Interviewer: How does a nanobody grip a surface where acidic loops and histidines surround the greasy side chains of a β-sheet? That is the problem on this YbjN domain-containing protein from Planctomycetota.

The target is: MAMTFAELVGRIAEIGCDFRASREHNEVVVAVPTTHYIDPHDNEKSLLLHVMLQEEGRMLRICVPEVYAIGEFEHRGAMCEAMLAANWRVRVASYILDESDGEVRVVSDTPLEDGVATSKQLSRTLTLVAWTVDQFDPVIREAGKSGTIDFKAIDEQVRSEAPGPRRRKSRSKRERRELADLIKAAGGVEGLRKLLEDNNL

The starting nanobody is: QVQLVESGGGLVQPGGSLRLSCVDSRSILRIYWMNWYRQAPGKERELVAALNFYGNTNYADSVKGRFTISRDNAKNTVYLQMRDLKPEDTAVYYCNLWRKSDFNDDPWGQGTQVTVSS

Modelled complex:
Amino acid sequence: MAMTFAELVGRIAEIGCDFRASREHNEVVVAVPTTHYIDPHDNEKSLLLHVMLQEEGRMLRICVPEVYAIGEFEHRGAMCEAMLAANWRVRVASYILDESDGEVRVVSDTPLEDGVATSKQLSRTLTLVAWTVDQFDPVIREAGKSGTIDFKAIDEQVRSEAPGPRRRKSRSKRERRELADLIKAAGGVEGLRKLLEDNNL
Amino acid sequence: QVQLVESGGGLVQPGGSLRLSCVDSRSILRIYWMNWYRQAPGKERELVAALNFYGNTNYADSVKGRFTISRDNAKNTVYLQMRDLKPEDTAVYYCNLWRKSDFNDDPWGQGTQVTVSS
Repeated sequence: MAMTFAELVGRIAEIGCDFRASREHNEVVVAVPTTHYIDPHDNEKSLLLHVMLQEEGRMLRICVPEVYAIGEFEHRGAMCEAMLAANWRVRVASYILDESDGEVRVVSDTPLEDGVATSKQLSRTLTLVAWTVDQFDPVIREAGKSGTIDFKAIDEQVRSEAPGPRRRKSRSKRERRELADLIKAAGGVEGLRKLLEDNNL
Repeated sequence: QVQLVESGGGLVQPGGSLRLSCVDSRSILRIYWMNWYRQAPGKERELVAALNFYGNTNYADSVKGRFTISRDNAKNTVYLQMRDLKPEDTAVYYCNLWRKSDFNDDPWGQGTQVTVSS
């Protein structure tokens, strides 16, 4: 039995970040503030990280869609080279380009098969995806605008703390009956996971 | 504080059309999922149509090809265009708009009744 959506929600809830789960959209969304990157969809310094189970739970995807539209940049070749250089330096996240329409996204795809992702694995991956988009944005955007790739800036990735999922605000104002029941009954992530699996959630 | 108002429902004959509207007192530019749900008597609320701010849509199988979700940012309005209406579409229709910030604060409106009777 591959990882279930209900188990994914429980593992993310254990992280303690602010998130929204939707079975209808088959995703969990985590919002992360940024220092450099401005989301073109709402012009805010933040990212939406979309966490999805694919292939009936055998594949975990964490994704930031539409990070760039490459067609908006004069020096597309240099921009792509800068993104590949960033990929070389990052282990978990990758810039990818859809050449048919110019969409750039950042993804982390993890085969789970008959396993599950742990809350620590999820937390680390969410943090690394967000960090990648934010920290490389100035260099990648400049490469696209000027054709100049600042390899030294790419190499100078010294961080004492990376951006991560926003701390969860109070959920006491709003409580989904399903989630509230699971948290109360479980007393922790292991109990929550079992309860969700027992109820085929 | 926040008011979300659905309108455009009514009584219509099978095969007819209606356009539902959803107006939020806040700007819809910061909405990442725009959702339409419906609830028929004695049934659970179900997602009917959705549009995210990337432009992706999600439709229930029972309405594909007949319903279209769209938005008008200038009017701060989300629409559900319903065509070829059937008696099984009879329900109260609700919109629910999910904001990127304050995930806890996505109010429901009162809904708008759609009745398809032969």

Designer: It has to cover the nonpolar patches while finding partners for the polar groups. Every structure and binding effect here is computed, not measured. Numbering is sequential along each chain, not by an antibody scheme. Mutated residues are the nanobody's, and their partners are the target's. The parent is the best design so far.

Interviewer: What happens with p.Asn35Leu, p.Lys100Tyr and p.Phe103Asn?

Designer: Asn35 hydrogen-bonds to His25, Lys100 pairs with Asp39 and Asp42, and Phe103 lies against Asp18 to Arg20, Val29 and Ala31. The mutant is expected to be a much weaker binder, with no reliable placement. Losing charge pairing and aromatic packing together may explain it.

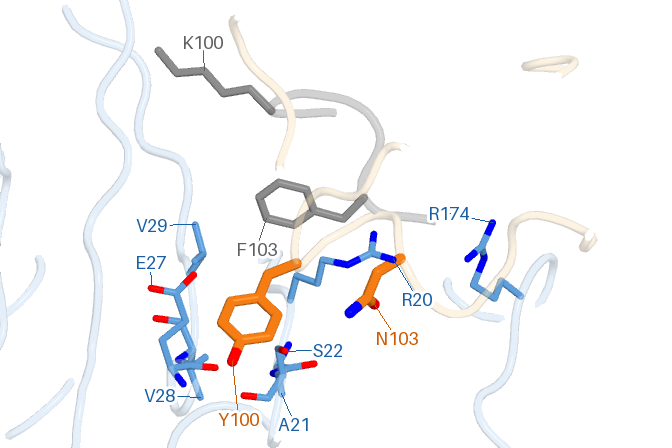
p.Lys100Tyr and p.Phe103Asn near Arg20, Glu27 and Val29, with old side chains gray, new ones orange and target residues blue. In every panel, a dashed line is a polar contact in that particular model; the discussion ignores those that don't recur across predictions.

Interviewer: And p.Tyr32Ala, p.Asn58Thr and p.Trp98Leu?

Designer: Tyr32 covers Val29 and Leu48, Asn58 hydrogen-bonds to Glu24 and His25, and Trp98 rests on Arg20, Ser22 and His25. The calculation strongly disfavors this mutant and leaves its pose uncertain. Removing two large rings probably leaves gaps.

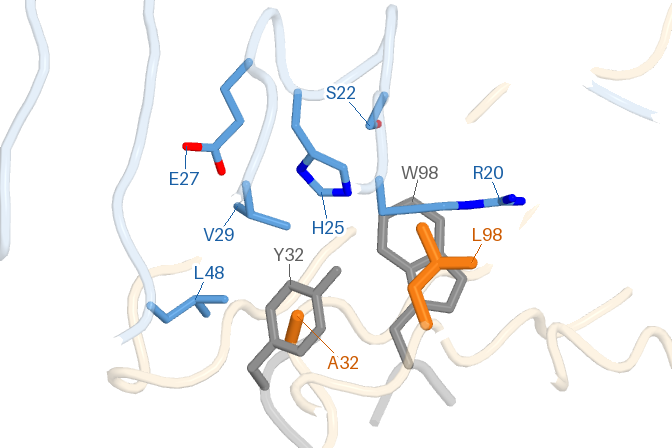
p.Trp98Leu and p.Tyr32Ala with Arg20, His25, Val29 and Leu48.

Interviewer: What about p.Phe53Tyr with p.Tyr54Trp?

Designer: In CDR2, Phe53 contacts His41 and Leu48, while Tyr54 hydrogen-bonds to His50 and touches His41, Pro65 and Glu66. The pair is predicted to be severely damaging. No trustworthy pose emerges to show which is responsible.

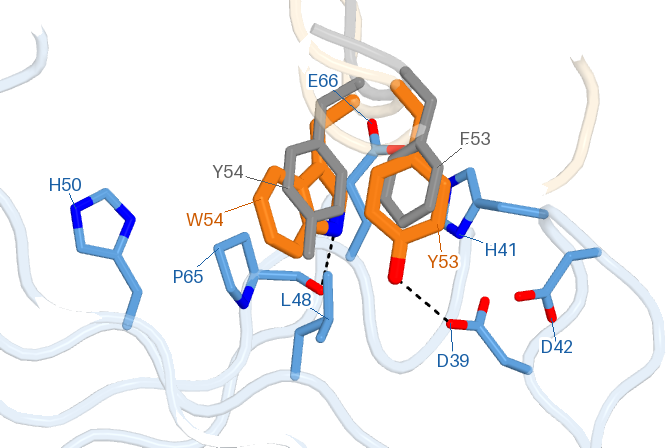
p.Tyr54Trp and p.Phe53Tyr beside His41, His50 and Pro65.

Interviewer: How do p.Tyr32Trp, p.Tyr54Arg and p.Asn104Glu fare?

Designer: The tyrosines sit on Leu48 and His50 respectively, and Asn104 reaches Ser170 and Arg171. The predicted effect is strongly negative, and the docking is unsettled. Extra bulk at 32 or charge at 54 may fit poorly.

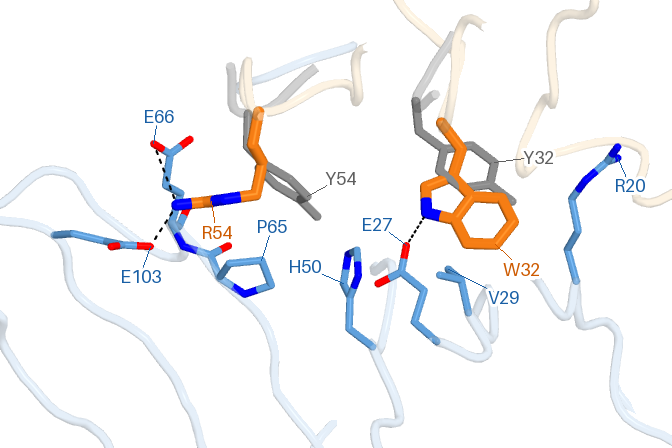
p.Tyr54Arg and p.Tyr32Trp near Val29, His50 and Glu66.

Interviewer: And p.Tyr54Trp with p.Phe103Tyr?

Designer: Tyr54 bonds to His50, and Phe103 lies along Asp18 to Arg20. This mutant is expected to be a stronger binder and becomes the parent. The pose shifts: Trp54 hydrogen-bonds to Glu27 and packs against His50, Met52, Cys63, Pro65 and Arg105. Tyr103 adds hydrogen bonds to Asp18 and the neighboring backbone. Both rings seem to combine burial with polar pairing, though their shares cannot be separated.

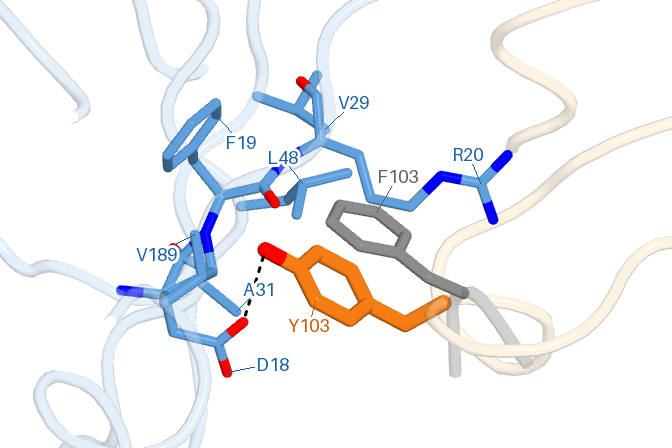
p.Phe103Tyr among Asp18, Phe19, Arg20 and Leu48.

Interviewer: What do p.Arg30Ser and p.Phe53Tyr do to that parent?

Designer: Arg30 now forms salt bridges with Asp39 and Glu66, and Phe53 leans on Pro65 and Glu66. The mutations are expected to reduce affinity sharply, leaving no dependable pose. Tyr53 recurs from an earlier disfavored mutant, so its hydroxyl may be unwelcome.

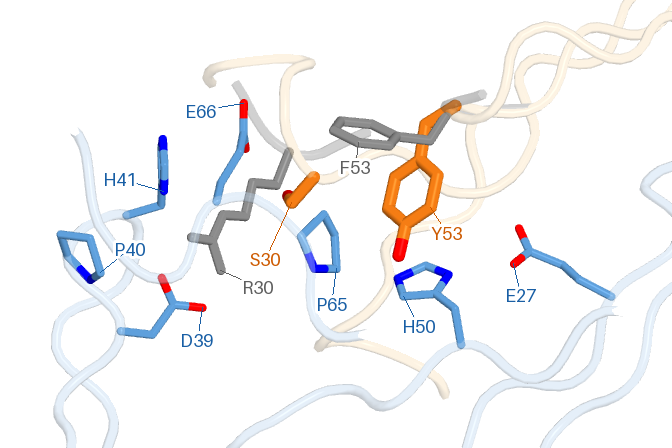
p.Phe53Tyr and p.Arg30Ser near Asp39, Pro65 and Glu66.

Interviewer: And p.Asn35Phe, p.Phe53Tyr and p.Asp106Gln?

Designer: Asn35 bonds to His25, Phe53 meets Pro65, and Asp106 pairs with Arg20. The set is heavily disfavored by the calculation, and the binding mode is unclear. Tyr53 is suspect again, but phenylalanine at 35 also lacks a hydrogen-bonding side chain.

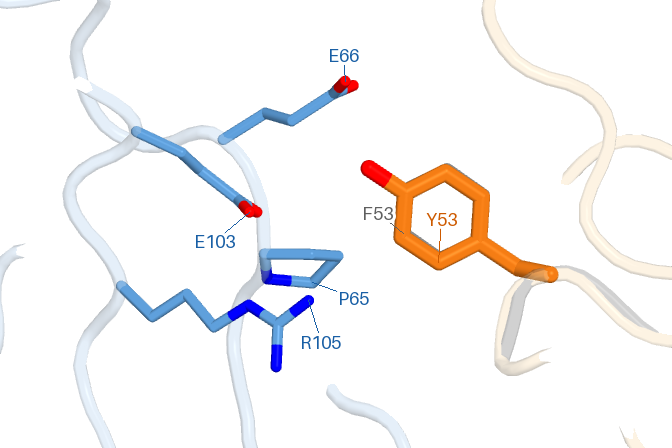
p.Phe53Tyr beside Pro65 and Glu66.

Interviewer: What of p.Tyr32His, p.Leu51Phe and p.Asn104Ser?

Designer: Tyr32 lies on Leu48 and His50, while Leu51 only grazes His25, and Asn104 Arg20. A much weaker binder is expected, without a credible placement. Histidine may cover Leu48 poorly, or Phe51 may disturb the nanobody itself.

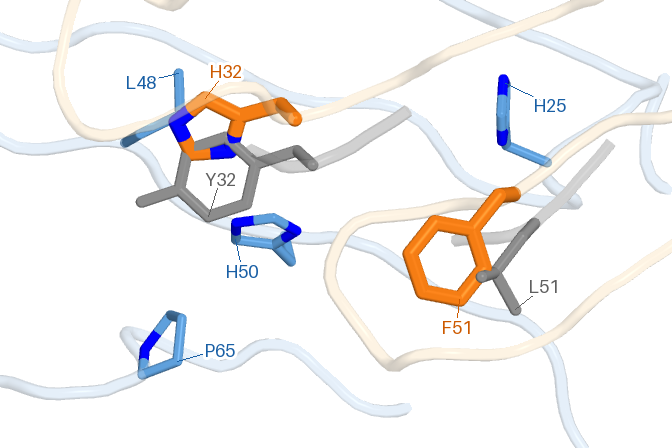
p.Tyr32His and p.Leu51Phe with His25, Leu48 and His50.

Interviewer: And p.Phe53Asp with p.Tyr103Gln?

Designer: Phe53 contacts Pro65 and Glu66, and Tyr103 holds Asp18 to Arg20. The predicted effect is severely negative, with the orientation unresolved. Aspartate could repel Glu66, and glutamine has no ring for packing.

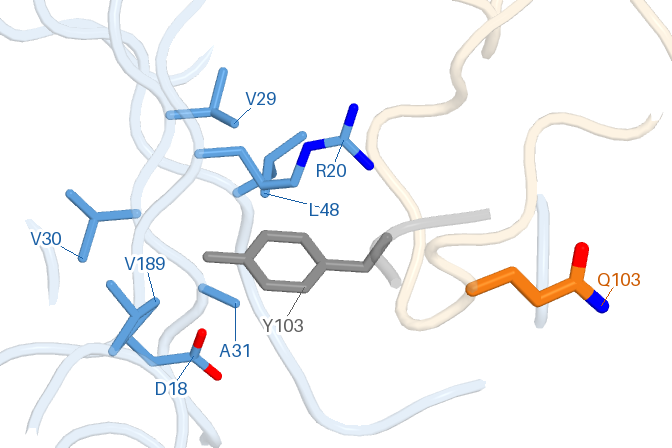
p.Tyr103Gln near Asp18, Arg20 and Leu48.

Interviewer: How about p.Leu51Val, p.Asn58Leu and p.Tyr103Gly?

Designer: Leu51 brushes His25 and Asn58 brushes Glu24, whereas Tyr103 nestles against Phe19, Ala31 and Leu48. The combination is predicted to be highly damaging, and no convincing complex forms. Glycine plausibly leaves the tyrosine's site empty and loosens CDR3.

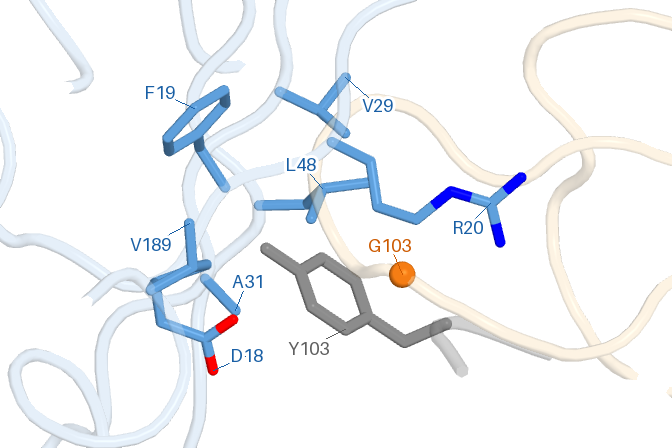
p.Tyr103Gly with Phe19, Ala31 and Leu48.

Interviewer: And p.Tyr32Leu with p.Ala50Gln?

Designer: Tyr32 covers Leu48 and His50, and Ala50 fits against Glu24 and His25. They are expected to reduce affinity greatly, and the pose is in doubt. Leucine may not replace a flat ring, and glutamine may crowd alanine's space.

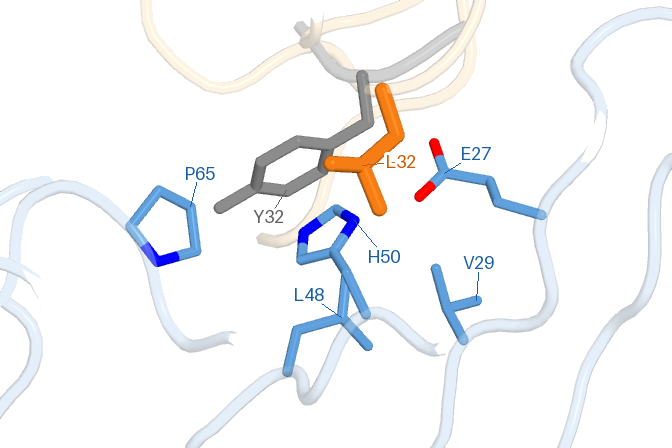
p.Tyr32Leu near Leu48 and His50.

Interviewer: What happens with p.Leu29Pro and p.Arg30Asn?

Designer: In CDR1, Leu29 skims His41, and Arg30 pairs with Asp39 and Glu66. The mutations are predicted to be tolerated, with little change, so the parent stays. Pro29 still skims His41, and Asn30 hydrogen-bonds to His41 and Glu66. Neutral bonds can apparently stand in for those salt bridges.

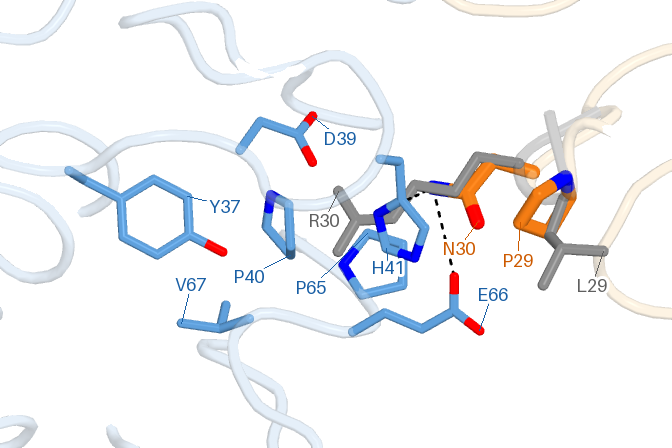
p.Arg30Asn and p.Leu29Pro beside Asp39, His41 and Glu66.

Interviewer: And p.Leu29Arg, p.Arg30Ser and p.Asn104Phe?

Designer: Leu29 and Asn104 lightly touch His41 and Arg20 respectively, and Arg30 has its salt bridges. This set is expected to enhance affinity and is carried forward. Arg29 packs on His41 and bonds to its backbone, Ser30 bonds to Glu66, and Phe104 hardly meets Arg20. A better hold on the His41 loop may explain the gain. Ser30's acceptance here also casts further suspicion on Tyr53.

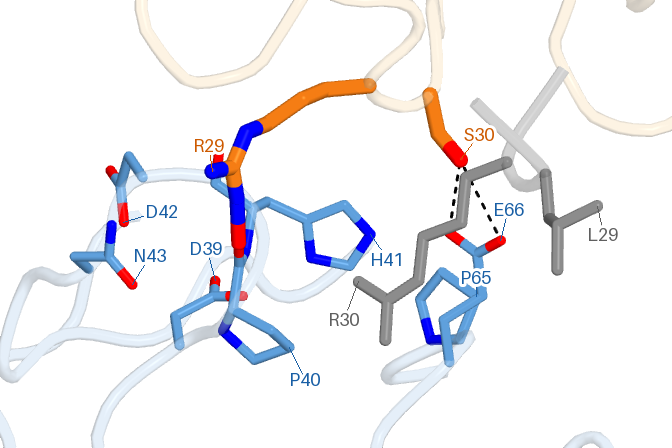
p.Arg30Ser and p.Leu29Arg with Pro40, His41 and Glu66.

Interviewer: What about p.Phe104Asn with p.Asp105Ser?

Designer: Phe104 grazes Arg20, and the backbone of Asp105 bonds to it. The pair is predicted to be advantageous, giving a new parent. Neither new residue keeps a lasting contact. The nanobody's Lys100 gains packing on His41, but its Asp106 loses the salt bridge to Arg20. These contacts do not explain the gain.

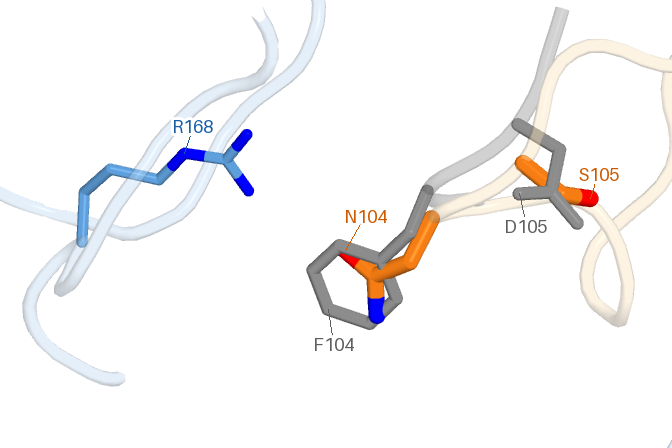
p.Phe104Asn and p.Asp105Ser with Arg168.

Interviewer: And p.Trp54Asn with p.Asn58Val?

Designer: Trp54 bonds to Glu27 and covers His50, Met52, Cys63 and Pro65, while Asn58 rests on Glu24. The calculation strongly disfavors the mutant. Asn54 makes only a hydrogen bond to Arg105, and Val58 scarcely reaches Glu24. Uncovering the tryptophan's patch is the likely cost.

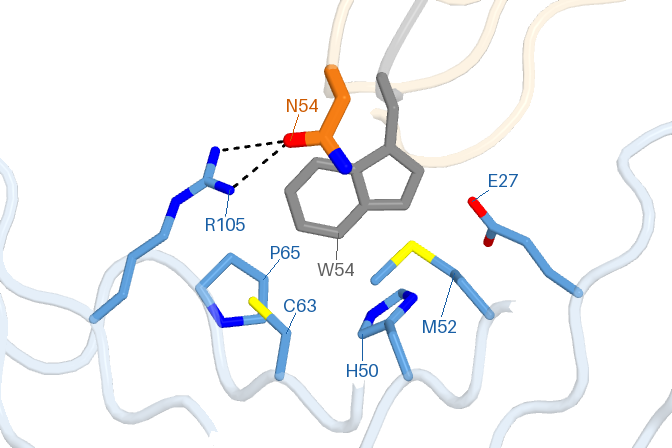
p.Trp54Asn among Glu27, His50, Met52 and Arg105.

Interviewer: How do p.Arg29Leu and p.Tyr103Phe fare?

Designer: Arg29 bonds to the backbone of Pro40 and His41, and Tyr103 to Asp18 and Phe19. A weaker binder is expected. Both replacements still pack, and Phe103 keeps the backbone bond to Arg20, but those other bonds disappear. That suggests packing alone offers less at one or both positions.

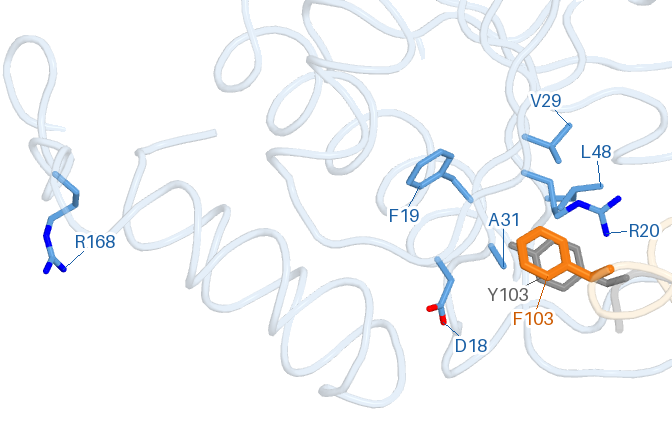
p.Tyr103Phe near Asp18, Phe19 and Arg20.

Interviewer: And p.Arg29Phe with p.Trp33Phe?

Designer: Arg29 holds the His41 loop, while Trp33 spans Arg20 to Ser22, His25 and Val29 and bonds to Glu27. The predicted effect is strongly negative, with no reliable structure. Phenylalanine cannot supply either side chain's hydrogen bonds, which may be why.

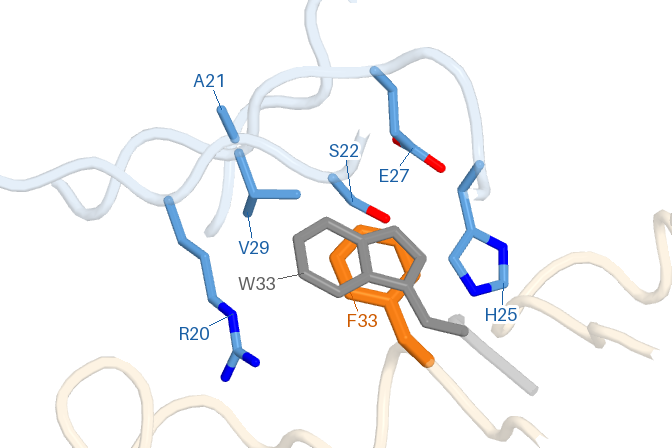
p.Trp33Phe with Arg20, His25, Glu27 and Val29.

Interviewer: Which design comes out best?

Designer: The current parent, carrying p.Leu29Arg, p.Arg30Ser, p.Tyr54Trp, p.Phe103Tyr and p.Asp105Ser, with Asn104 restored. It is expected to be a far stronger binder than the start, and its interface is modelled with confidence.

Its sequence is: QVQLVESGGGLVQPGGSLRLSCVDSRSIRSIYWMNWYRQAPGKERELVAALNFWGNTNYADSVKGRFTISRDNAKNTVYLQMRDLKPEDTAVYYCNLWRKSDYNSDPWGQGTQVTVSS

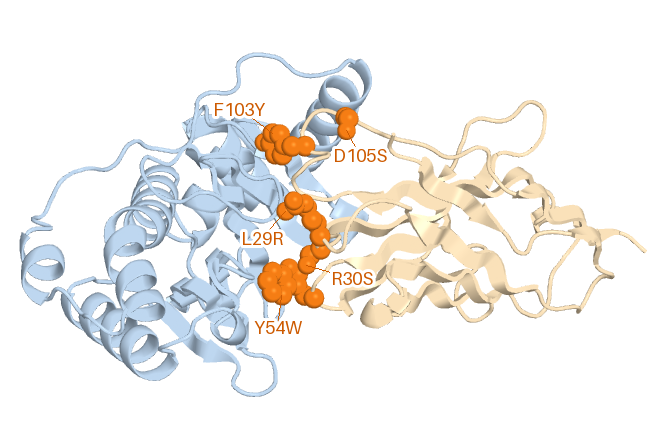
The final complex, with the target pale blue, the nanobody pale orange and side chains that differ from the start as orange spheres.

Interviewer: So what does this target want?

Designer: The predictions favor aromatic side chains that both pack and hydrogen-bond: Trp33 and Trp54 at the target's Glu27, Tyr103 at Asp18, and Tyr32 at Leu48 and His41. Phe53 adds nonpolar cover on Pro65, and Trp98 on Val29 and Leu48. Arg29 and Lys100 suit the acidic loop around His41, while Asn35 and small Ala50 fit against His25. Position 30 accepts a short polar residue, and 104 and 105 need no steady contact.

The calculations argue against shrinking the central rings, removing their hydrogen-bonding groups, or putting tyrosine or aspartate at 53. Because every mutant changes several residues, each preference remains an inference.